# Mutating an antibody Fv against the antitoxin HigA

A phenylalanine in a loop, surrounded by charged residues from neighboring helices, was the most distinctive feature of this site. The target was a HigA-family addiction module antidote protein from Bacillota. All structures and changes in binding described here were predicted by computation, and none was measured.

Target sequence: MKSNHDISAIPPETVIWEQIRMHNMKKEEFTDRMFLSKENADSLLNGKMKLTYDIALRLKHVFGNSTDFWLNLESAYRKNKSELFK

Starting Fv: VH: QVQLKESGPGLVAPSQSLSITCTVSGFSLTEYGVHWVRQPPGKGLEWLGVITRYGGTAYNSALMSRVSISKDNSKSQVFLKMKSLQTDDTAMYYCARSKGRYWGEGVPMEYWGQGTSVTVSS VL: QAVVTQESALTTSPGETVTLTCRSSTGAVTTSNNANWVQEKPDHLFTGLIGGTSNRAPGVPARFSGSLIGDKAALTITGAQTEDEAIYFCALQFSITAVFGGGTKLTVL

Predicted complex (target, then binder):
Amino acid sequence: MKSNHDISAIPPETVIWEQIRMHNMKKEEFTDRMFLSKENADSLLNGKMKLTYDIALRLKHVFGNSTDFWLNLESAYRKNKSELFK
Amino acid sequence: QVQLKESGPGLVAPSQSLSITCTVSGFSLTEYGVHWVRQPPGKGLEWLGVITRYGGTAYNSALMSRVSISKDNSKSQVFLKMKSLQTDDTAMYYCARSKGRYWGEGVPMEYWGQGTSVTVSS
Amino acid sequence: QAVVTQESALTTSPGETVTLTCRSSTGAVTTSNNANWVQEKPDHLFTGLIGGTSNRAPGVPARFSGSLIGDKAALTITGAQTEDEAIYFCALQFSITAVFGGGTKLTVL
Repeated sequence: MKSNHDISAIPPETVIWEQIRMHNMKKEEFTDRMFLSKENADSLLNGKMKLTYDIALRLKHVFGNSTDFWLNLESAYRKNKSELFK
Repeated sequence: QVQLKESGPGLVAPSQSLSITCTVSGFSLTEYGVHWVRQPPGKGLEWLGVITRYGGTAYNSALMSRVSISKDNSKSQVFLKMKSLQTDDTAMYYCARSKGRYWGEGVPMEYWGQGTSVTVSS
Repeated sequence: QAVVTQESALTTSPGETVTLTCRSSTGAVTTSNNANWVQEKPDHLFTGLIGGTSNRAPGVPARFSGSLIGDKAALTITGAQTEDEAIYFCALQFSITAVFGGGTKLTVL
């Protein structure tokens, strides 16, 4: 019974959406504060973009948390997803 | 007609603070951001920071402890504040309109103000 | 902080094609750096020419084009004119900040 593996591998965009909601931020405001194009923000929020070091720095700028928090979130998700679909 | 006009103190003593106001017309600060840029005498341009339409800010990393940018959308004013001024802060100070939310959306800094001269001297 | 480097001066003649370059100390310039170009004419007259590497501002003559050439951003003036004599600054984006180059004085003789 491995019902918890999906919870431990939370997609980064899920955490980002929760932060947007907690800050009472519209998607358009998030895009603006991240200094992203609409297209790149949509990719990030839809899980179609890697959470690079640059993106982690921007997320720290907007929401706080450390750069390492955001990078570790991405790393854990990608590793868990890779092992699940071997 | 897109216009930006800077208004500042002209002369500031060392260690004091600088406040410059950029008054804009022909566009809304709820739709466009504003950059601040300075040019020391006989030198090139130095980007100071930006405030976006939603009030997000970013600053030159070498200056971010001394610089802040704010705005009043209803008064069509953007404010630059700098603290702990020294003689090498002597420059022309400019505000410029940002077309988009980021540098790649349109042409940032398409329209510039005339600039205001600030001299830091005892 | 990154250093952005431009030629200090270039000389061209009317009708010639000239290319100004913009180099980053952090590595190759890419579209992620969103290079932009600003023209300074006498009496501190600043005008934005190019943004997002290659996007011309409205009213900017078609002879001005922006691109990436090798590891650098480039401003090319195809068929330079005497009124193009000016100082040209590039700026590169690094994450949420920007850095100007030192400017290139273009002389058109």

Numbering is sequential along each chain, with no antibody scheme applied. Binder residues are marked heavy or light, and all others belong to the target.

In the starting model, that phenylalanine, target Phe35, lay against heavy Val50, Thr52 and Ala58 in CDR-H2, heavy Tyr102 in CDR-H3, and light Ile96 in CDR-L3. CDR-H2 also met the target helix bearing Glu28, Glu29, Asp32 and Arg33, while CDR-L3 reached target Asp54 and Arg58. Each mutant was built from and compared with the best design so far, initially the starting Fv.

## Heavy Y54N

Heavy Y54N weakened predicted binding and was dropped. The tyrosine had rested against target Glu28, Glu29 and Asp32, with a hydrogen bond to Glu28 and a backbone hydrogen bond to Arg33. The mutant could not be placed reliably on the target. Asparagine can still hydrogen bond, so the likelier loss was the ring's broad surface.

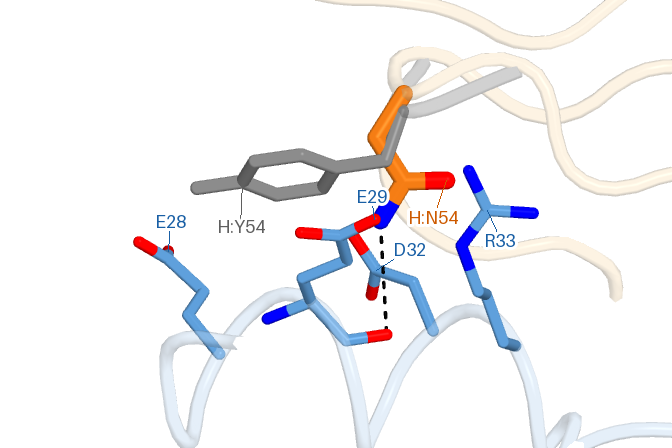
Heavy Y54N, with the old side chain in gray, the new one in orange, and target Glu28, Glu29, Asp32 and Arg33 in blue. In every panel, a dashed line is a polar contact in that particular model; the text counts only contacts that most of the models share.

## Heavy R101K and light Q93R

Heavy R101K with light Q93R left predicted binding about the same, and neither was kept. Heavy Arg101 had leaned on target Asp32, which the lysine only grazed. Light Gln93 had skimmed Phe35 and Arg58, and its replacement brought positive charge close to Arg58. Heavy Trp103 gained contact with Phe35, but heavy Tyr102 left Leu36 and light Ser95 lost its backbone hydrogen bond to Arg58. These shifts may have cancelled out.

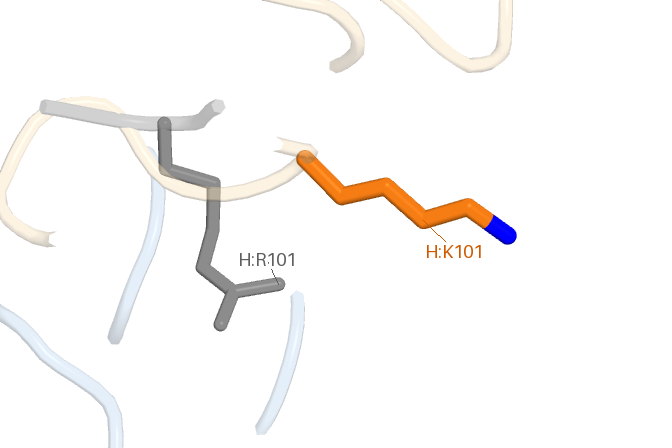
Heavy R101K, with the old binder laid onto the new pose and no target residue near enough to draw.

## Heavy V50I/A58L

The heavy V50I/A58L mutant was far inferior by the score and was discarded. Both original side chains had touched target Phe35, and enlarging them left no trustworthy model of the complex. Crowding around the ring is a plausible cause, although either mutation could have been responsible.

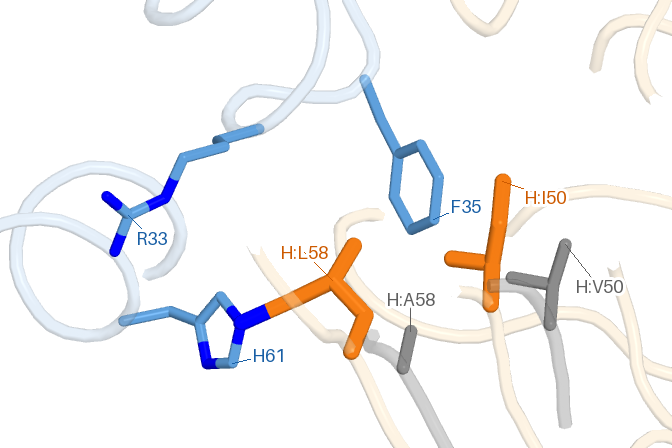
Heavy V50I/A58L with target Arg33, Phe35 and His61.

## Heavy T52G

Heavy T52G was expected to leave affinity essentially unchanged, so the threonine stayed. It had hydrogen bonded to target Asp32 and contacted both Asp32 and Phe35, whereas glycine made no lasting contact. The contacts do not explain why that loss was tolerated.

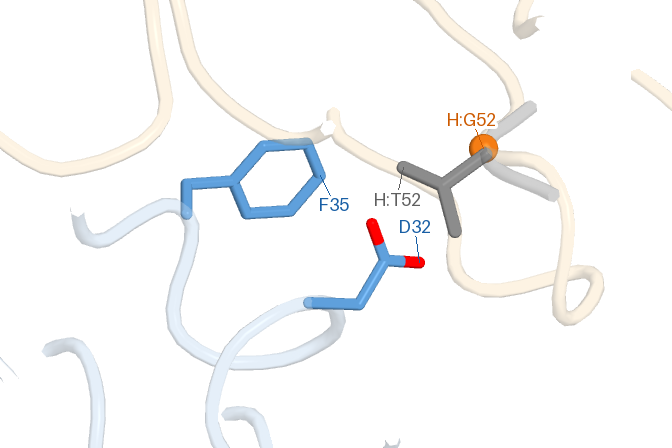
Heavy T52G beside target Asp32 and Phe35.

## Heavy Y54H/G56N

Predicted binding was weaker for heavy Y54H/G56N, which was set aside. Heavy Tyr54 had covered the target's acidic patch, and heavy Gly56 had brushed Asp32 and Arg33. The mutant's placement was uncertain. A smaller, more polar ring may have covered the patch less well, or asparagine may have fitted poorly where glycine had been.

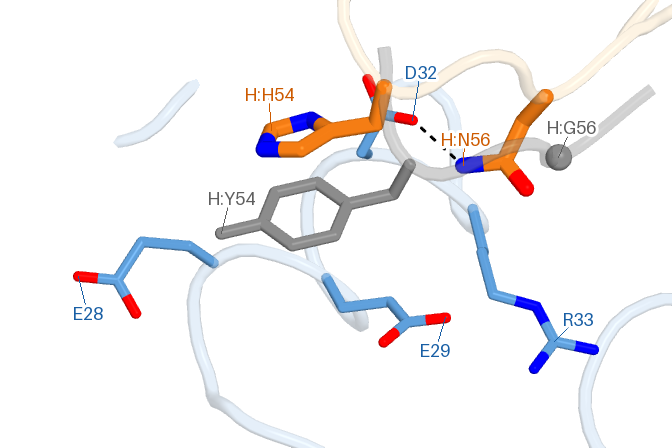
Heavy Y54H/G56N with target Glu28, Glu29, Asp32 and Arg33.

## Heavy G56E and light Q93S

Combining heavy G56E with light Q93S was expected to reduce affinity greatly, and both were rejected. The original residues had made only glancing contacts, and no dependable complex emerged for the mutant. A glutamate near target Asp32 could have been repelled, but its effect cannot be separated from that of shortening light Gln93.

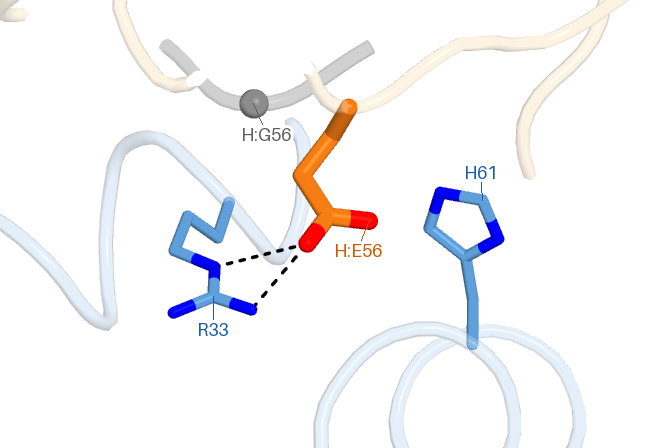
Heavy G56E with target Arg33 and His61.

## Heavy Y54K and light S95E

With heavy Y54K and light S95E, predicted binding was much weaker, and the starting Fv remained in place. The new contacts could not be assigned with confidence. Lysine might seem suited to an acidic patch, but it removed the ring that had lain there. Light Ser95 had hydrogen bonded to target Asp54, so glutamate may also have set two negative charges together.

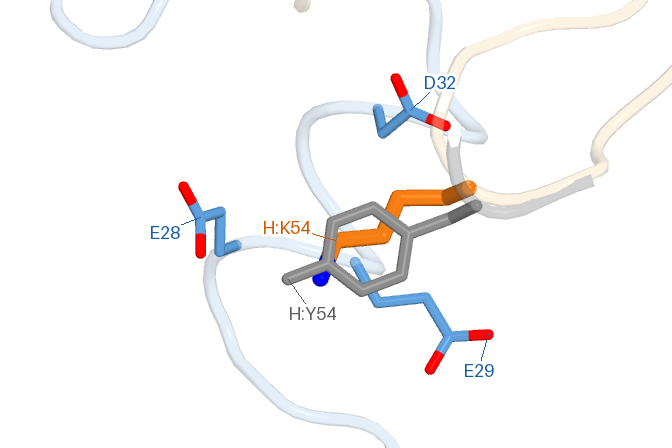
Heavy Y54K laid onto the earlier design's pose, with target Glu28, Glu29 and Asp32.

## Heavy Y102L

Heavy Y102L was about level by the score and was not adopted. The tyrosine had spanned target Phe35, Leu36 and Ser37, while leucine scarcely reached Phe35. A new hydrogen bond between light Ser32 and target Asn40 may have offset the lost packing.

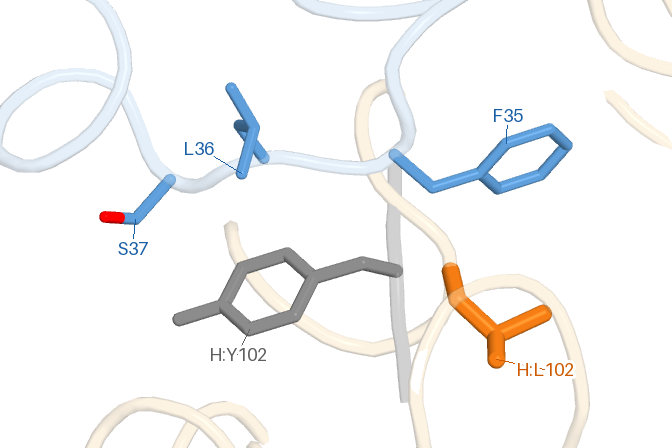
Heavy Y102L next to target Phe35, Leu36 and Ser37.

## Heavy G56Y and light I96V

Heavy G56Y plus light I96V proved inferior by the score and went no further. Light Ile96 had nestled against target Phe35, Arg58 and His61, and heavy Gly56 had sat at the edge of Asp32 and Arg33. Without a reliable model of the mutant, lost packing from valine and excess bulk from tyrosine both remained possible causes.

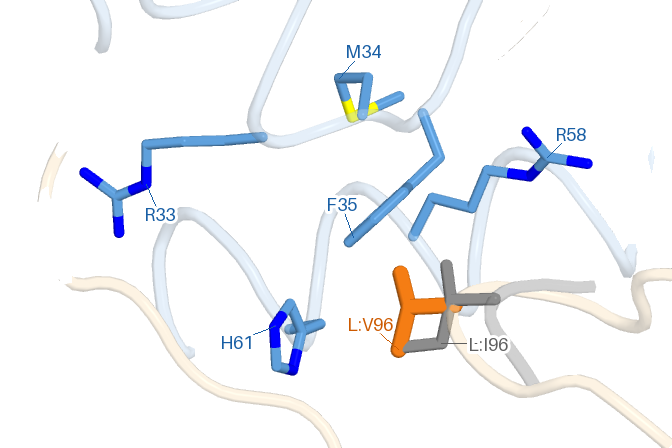
Light I96V among target Arg33, Met34, Phe35, Arg58 and His61.

## Heavy G56S and light S95R

The pairing of heavy G56S and light S95R was expected to reduce affinity and was not retained. Light Ser95 had made a hydrogen bond to target Asp54 and a backbone one to Arg58, but the mutant settled into no convincing arrangement. Arginine may have been too long, or unwelcome near Arg58. The heavy-chain serine's share was unresolved.

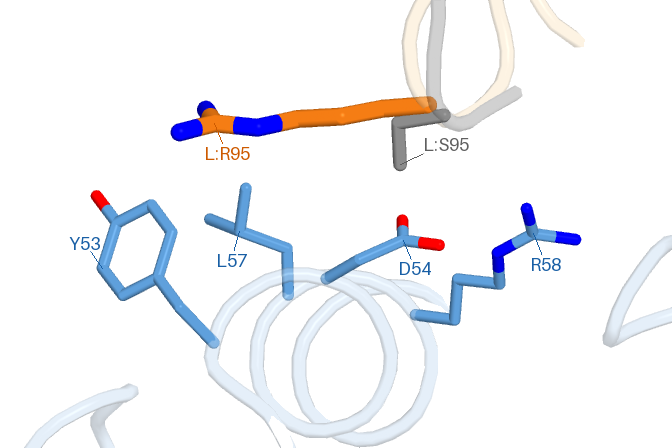
Light S95R laid onto the earlier design's pose, with target Tyr53, Asp54, Leu57 and Arg58.

## Heavy G56A

Heavy G56A strengthened predicted binding and became the best design so far. Where glycine had only brushed target Asp32 and Arg33, alanine packed against Arg33 and Phe35. Its methyl group probably filled a small gap beside the ring without adding a polar group that needed a partner.

The gain came despite losses elsewhere. Heavy Thr57 gave up its backbone hydrogen bond to target His61, light Ile96 no longer pressed on His61, and heavy Tyr102 lost its packing against Leu36.

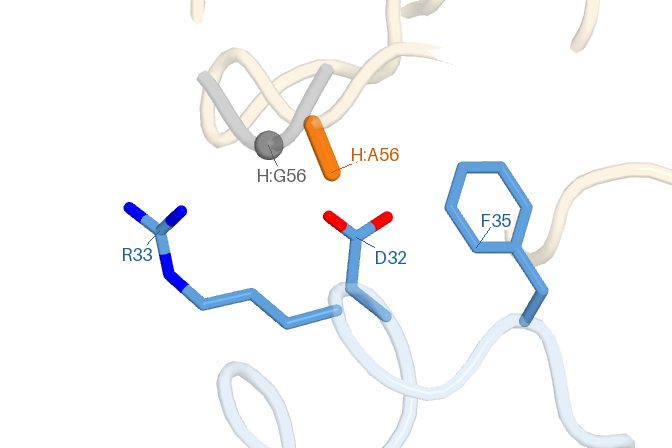
Heavy G56A with target Asp32, Arg33 and Phe35.

## Light Q93K

Light Q93K made no appreciable difference to predicted binding and was left out. Glutamine had hardly touched target Phe35, whereas lysine hydrogen bonded to its backbone, and heavy Tyr54 picked up packing against Glu28. The lysine also sat near target Arg58, where repulsion may have used up the benefit.

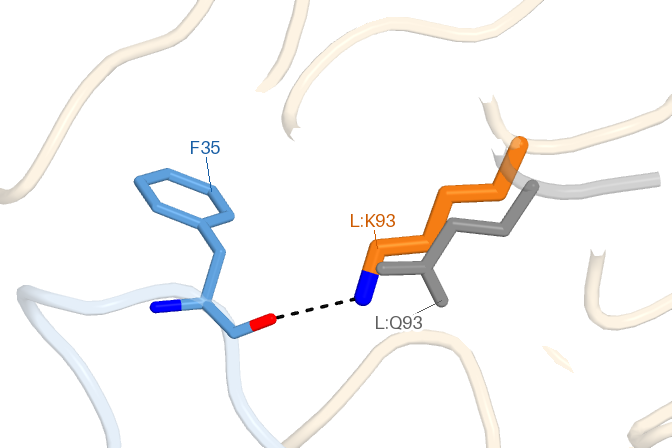
Light Q93K beside target Phe35.

## Heavy R53Q

By the score, heavy R53Q was comparable to the best design so far, which kept its arginine. A salt bridge to target Glu28 gave way to faint contacts with Glu28 and Asp32, while heavy Tyr54 gained packing against Glu28. Either that packing compensated, or the salt bridge was worth little, as is common at protein surfaces.

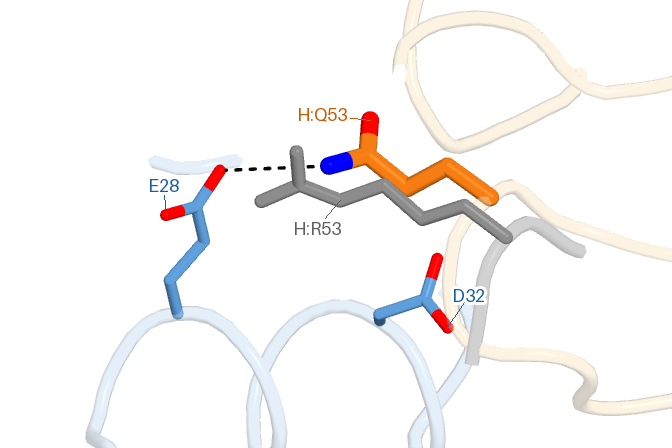
Heavy R53Q with target Glu28 and Asp32.

## Heavy Y54F and light Q93R

Together, heavy Y54F and light Q93R were expected to enhance affinity, and both were carried forward alongside heavy G56A. Heavy Phe54 kept the tyrosine's contacts with target Glu29, Asp32 and Arg33, adding packing against Glu28 and a backbone hydrogen bond to Asp32. This suggested that the ring mattered more than its hydroxyl.

Light Arg93 turned a marginal contact with target Phe35 into packing and a hydrogen bond to its backbone, despite lying near Arg58. Heavy Tyr102 reached Glu28 and heavy Trp103 reached Phe35, while light Ser95 lost its backbone bond to Arg58. Neither mutation was tested alone, so the credit belongs to the pair.

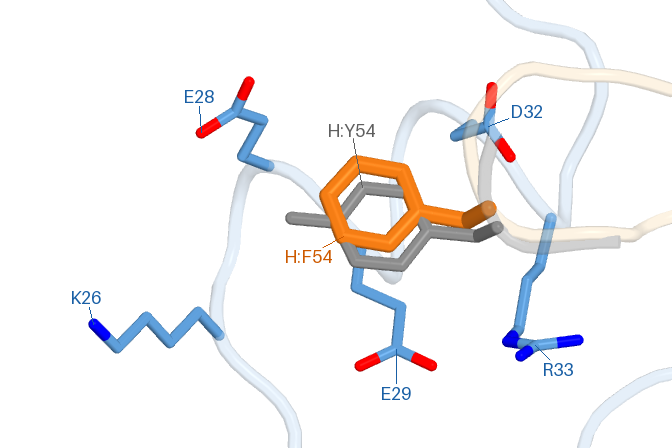
Heavy Y54F with target Lys26, Glu28, Glu29, Asp32 and Arg33.

## Heavy R101K/E105D

The heavy R101K/E105D mutant was superior by the score and took over as the best design so far. Heavy Glu105 had made no persistent contact, but the shorter aspartate rested against target Ser37 and hydrogen bonded to the backbone of Lys38. Heavy Arg101 had only grazed Asp32, and lysine held no steady contact. The contacts point to the aspartate, although the two mutations arrived together.

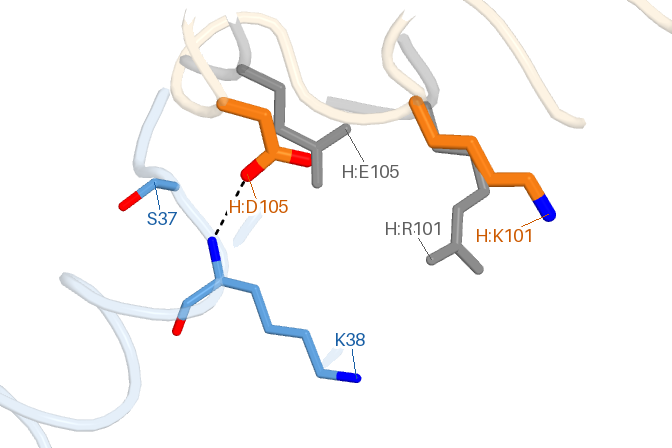
Heavy R101K/E105D with target Ser37 and Lys38.

## Heavy D105T

Predicted binding became weaker with heavy D105T, so the aspartate stayed. Threonine maintained neither the packing against target Ser37 nor the bond to the Lys38 backbone. Since glutamate had also failed to engage, this spot appeared to suit a carboxylate on a short side chain.

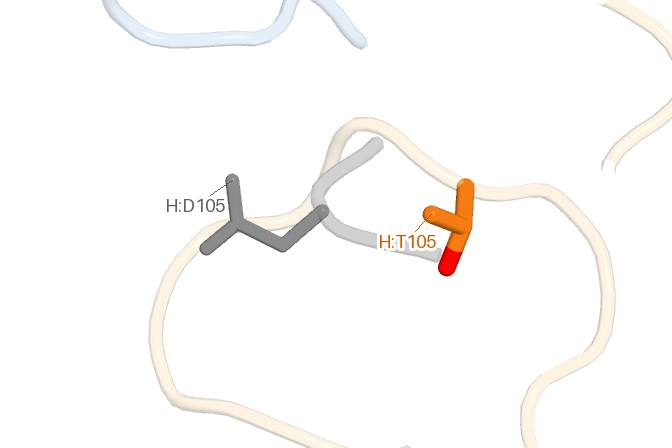
Heavy D105T, with the old binder laid onto the new pose and no target residue near enough to draw.

## Heavy F54K and light I96F

Heavy F54K with light I96F was expected to reduce affinity sharply, and the pair was discarded. Heavy Phe54 had covered the acidic patch, and light Ile96 had lain against target Phe35 and Arg58. The mutant could not be positioned with any certainty. Lysine at heavy position 54 again accompanied a large loss, though the bulkier light-chain residue may have contributed.

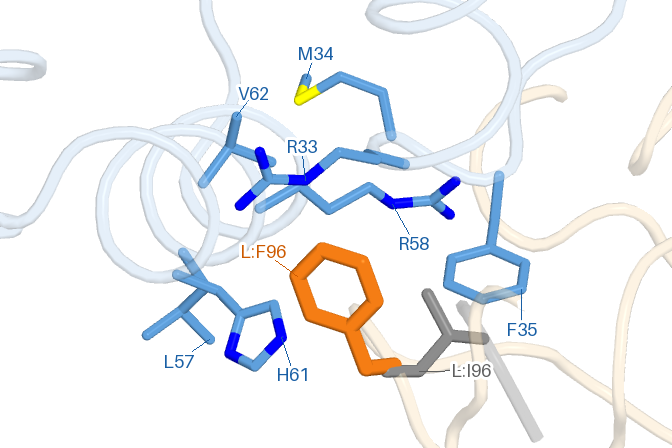
Light I96F among target residues including Phe35, Leu57, Arg58 and His61.

## Light S95W/I96F

Light S95W/I96F was inferior by the score and was not kept. Light Trp95 traded the serine's hydrogen bond to target Asp54 for packing against Leu57. Light Phe96 retained contact with Phe35 and Arg58 and added His61. Meanwhile, light Arg93 lost both its proximity to Arg58 and its bond to the Phe35 backbone. The extra aromatic surface apparently did not repay the lost hydrogen bonds.

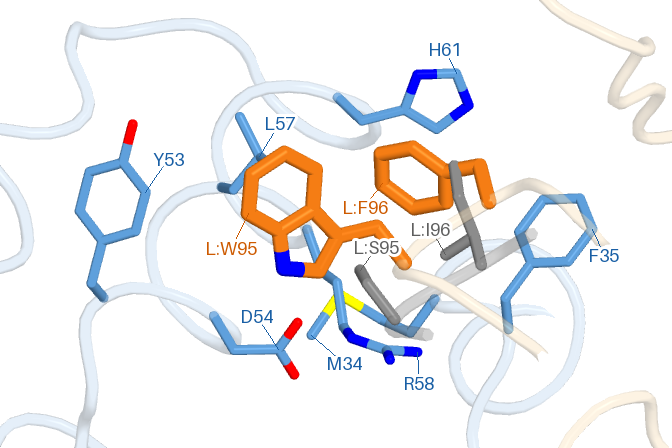
Light S95W/I96F with target residues including Phe35, Asp54, Leu57, Arg58 and His61.

## The resulting design

The best design overall carried heavy Y54F/G56A/R101K/E105D and light Q93R. Its predicted binding was far stronger than that of the starting Fv, and its interface was modelled with confidence.

Final Fv: VH: QVQLKESGPGLVAPSQSLSITCTVSGFSLTEYGVHWVRQPPGKGLEWLGVITRFGATAYNSALMSRVSISKDNSKSQVFLKMKSLQTDDTAMYYCARSKGKYWGDGVPMEYWGQGTSVTVSS VL: QAVVTQESALTTSPGETVTLTCRSSTGAVTTSNNANWVQEKPDHLFTGLIGGTSNRAPGVPARFSGSLIGDKAALTITGAQTEDEAIYFCALRFSITAVFGGGTKLTVL

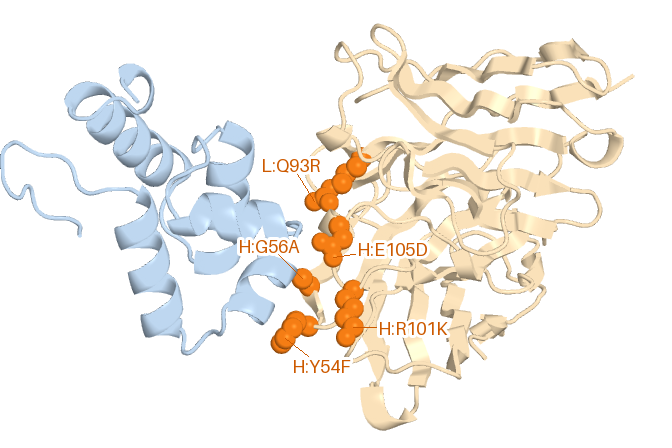
The whole final complex, with the target in pale blue, the binder in pale orange, and side chains that differ from the start as orange spheres.

## What the predictions favored

The predictions favored a close, largely nonpolar fit around target Phe35, supplied by heavy Thr52, Ala56, Ala58 and Trp103 and light Arg93 and Ile96. Alanine at heavy position 56 was the only mutation that helped when made alone. On the acidic helix, they favored a phenylalanine or tyrosine ring at heavy position 54.

Around this core, they favored well-placed hydrogen bonds: heavy Asp105 to the target Lys38 backbone, light Ser95 to target Asp54, and light Arg93 to the target Phe35 backbone. Heavy positions 52, 53 and 102 each tolerated a substitution that removed contacts, so a visible contact was not necessarily an important one.

The changes to avoid, by these predictions, were asparagine at heavy position 54 and threonine at heavy position 105. Evidence from paired mutations, which is less direct, also argued against histidine or lysine at heavy 54, residues larger than alanine at heavy 56, added bulk at heavy 50 and 58, large or charged residues at light 95, and either shrinking or enlarging light Ile96.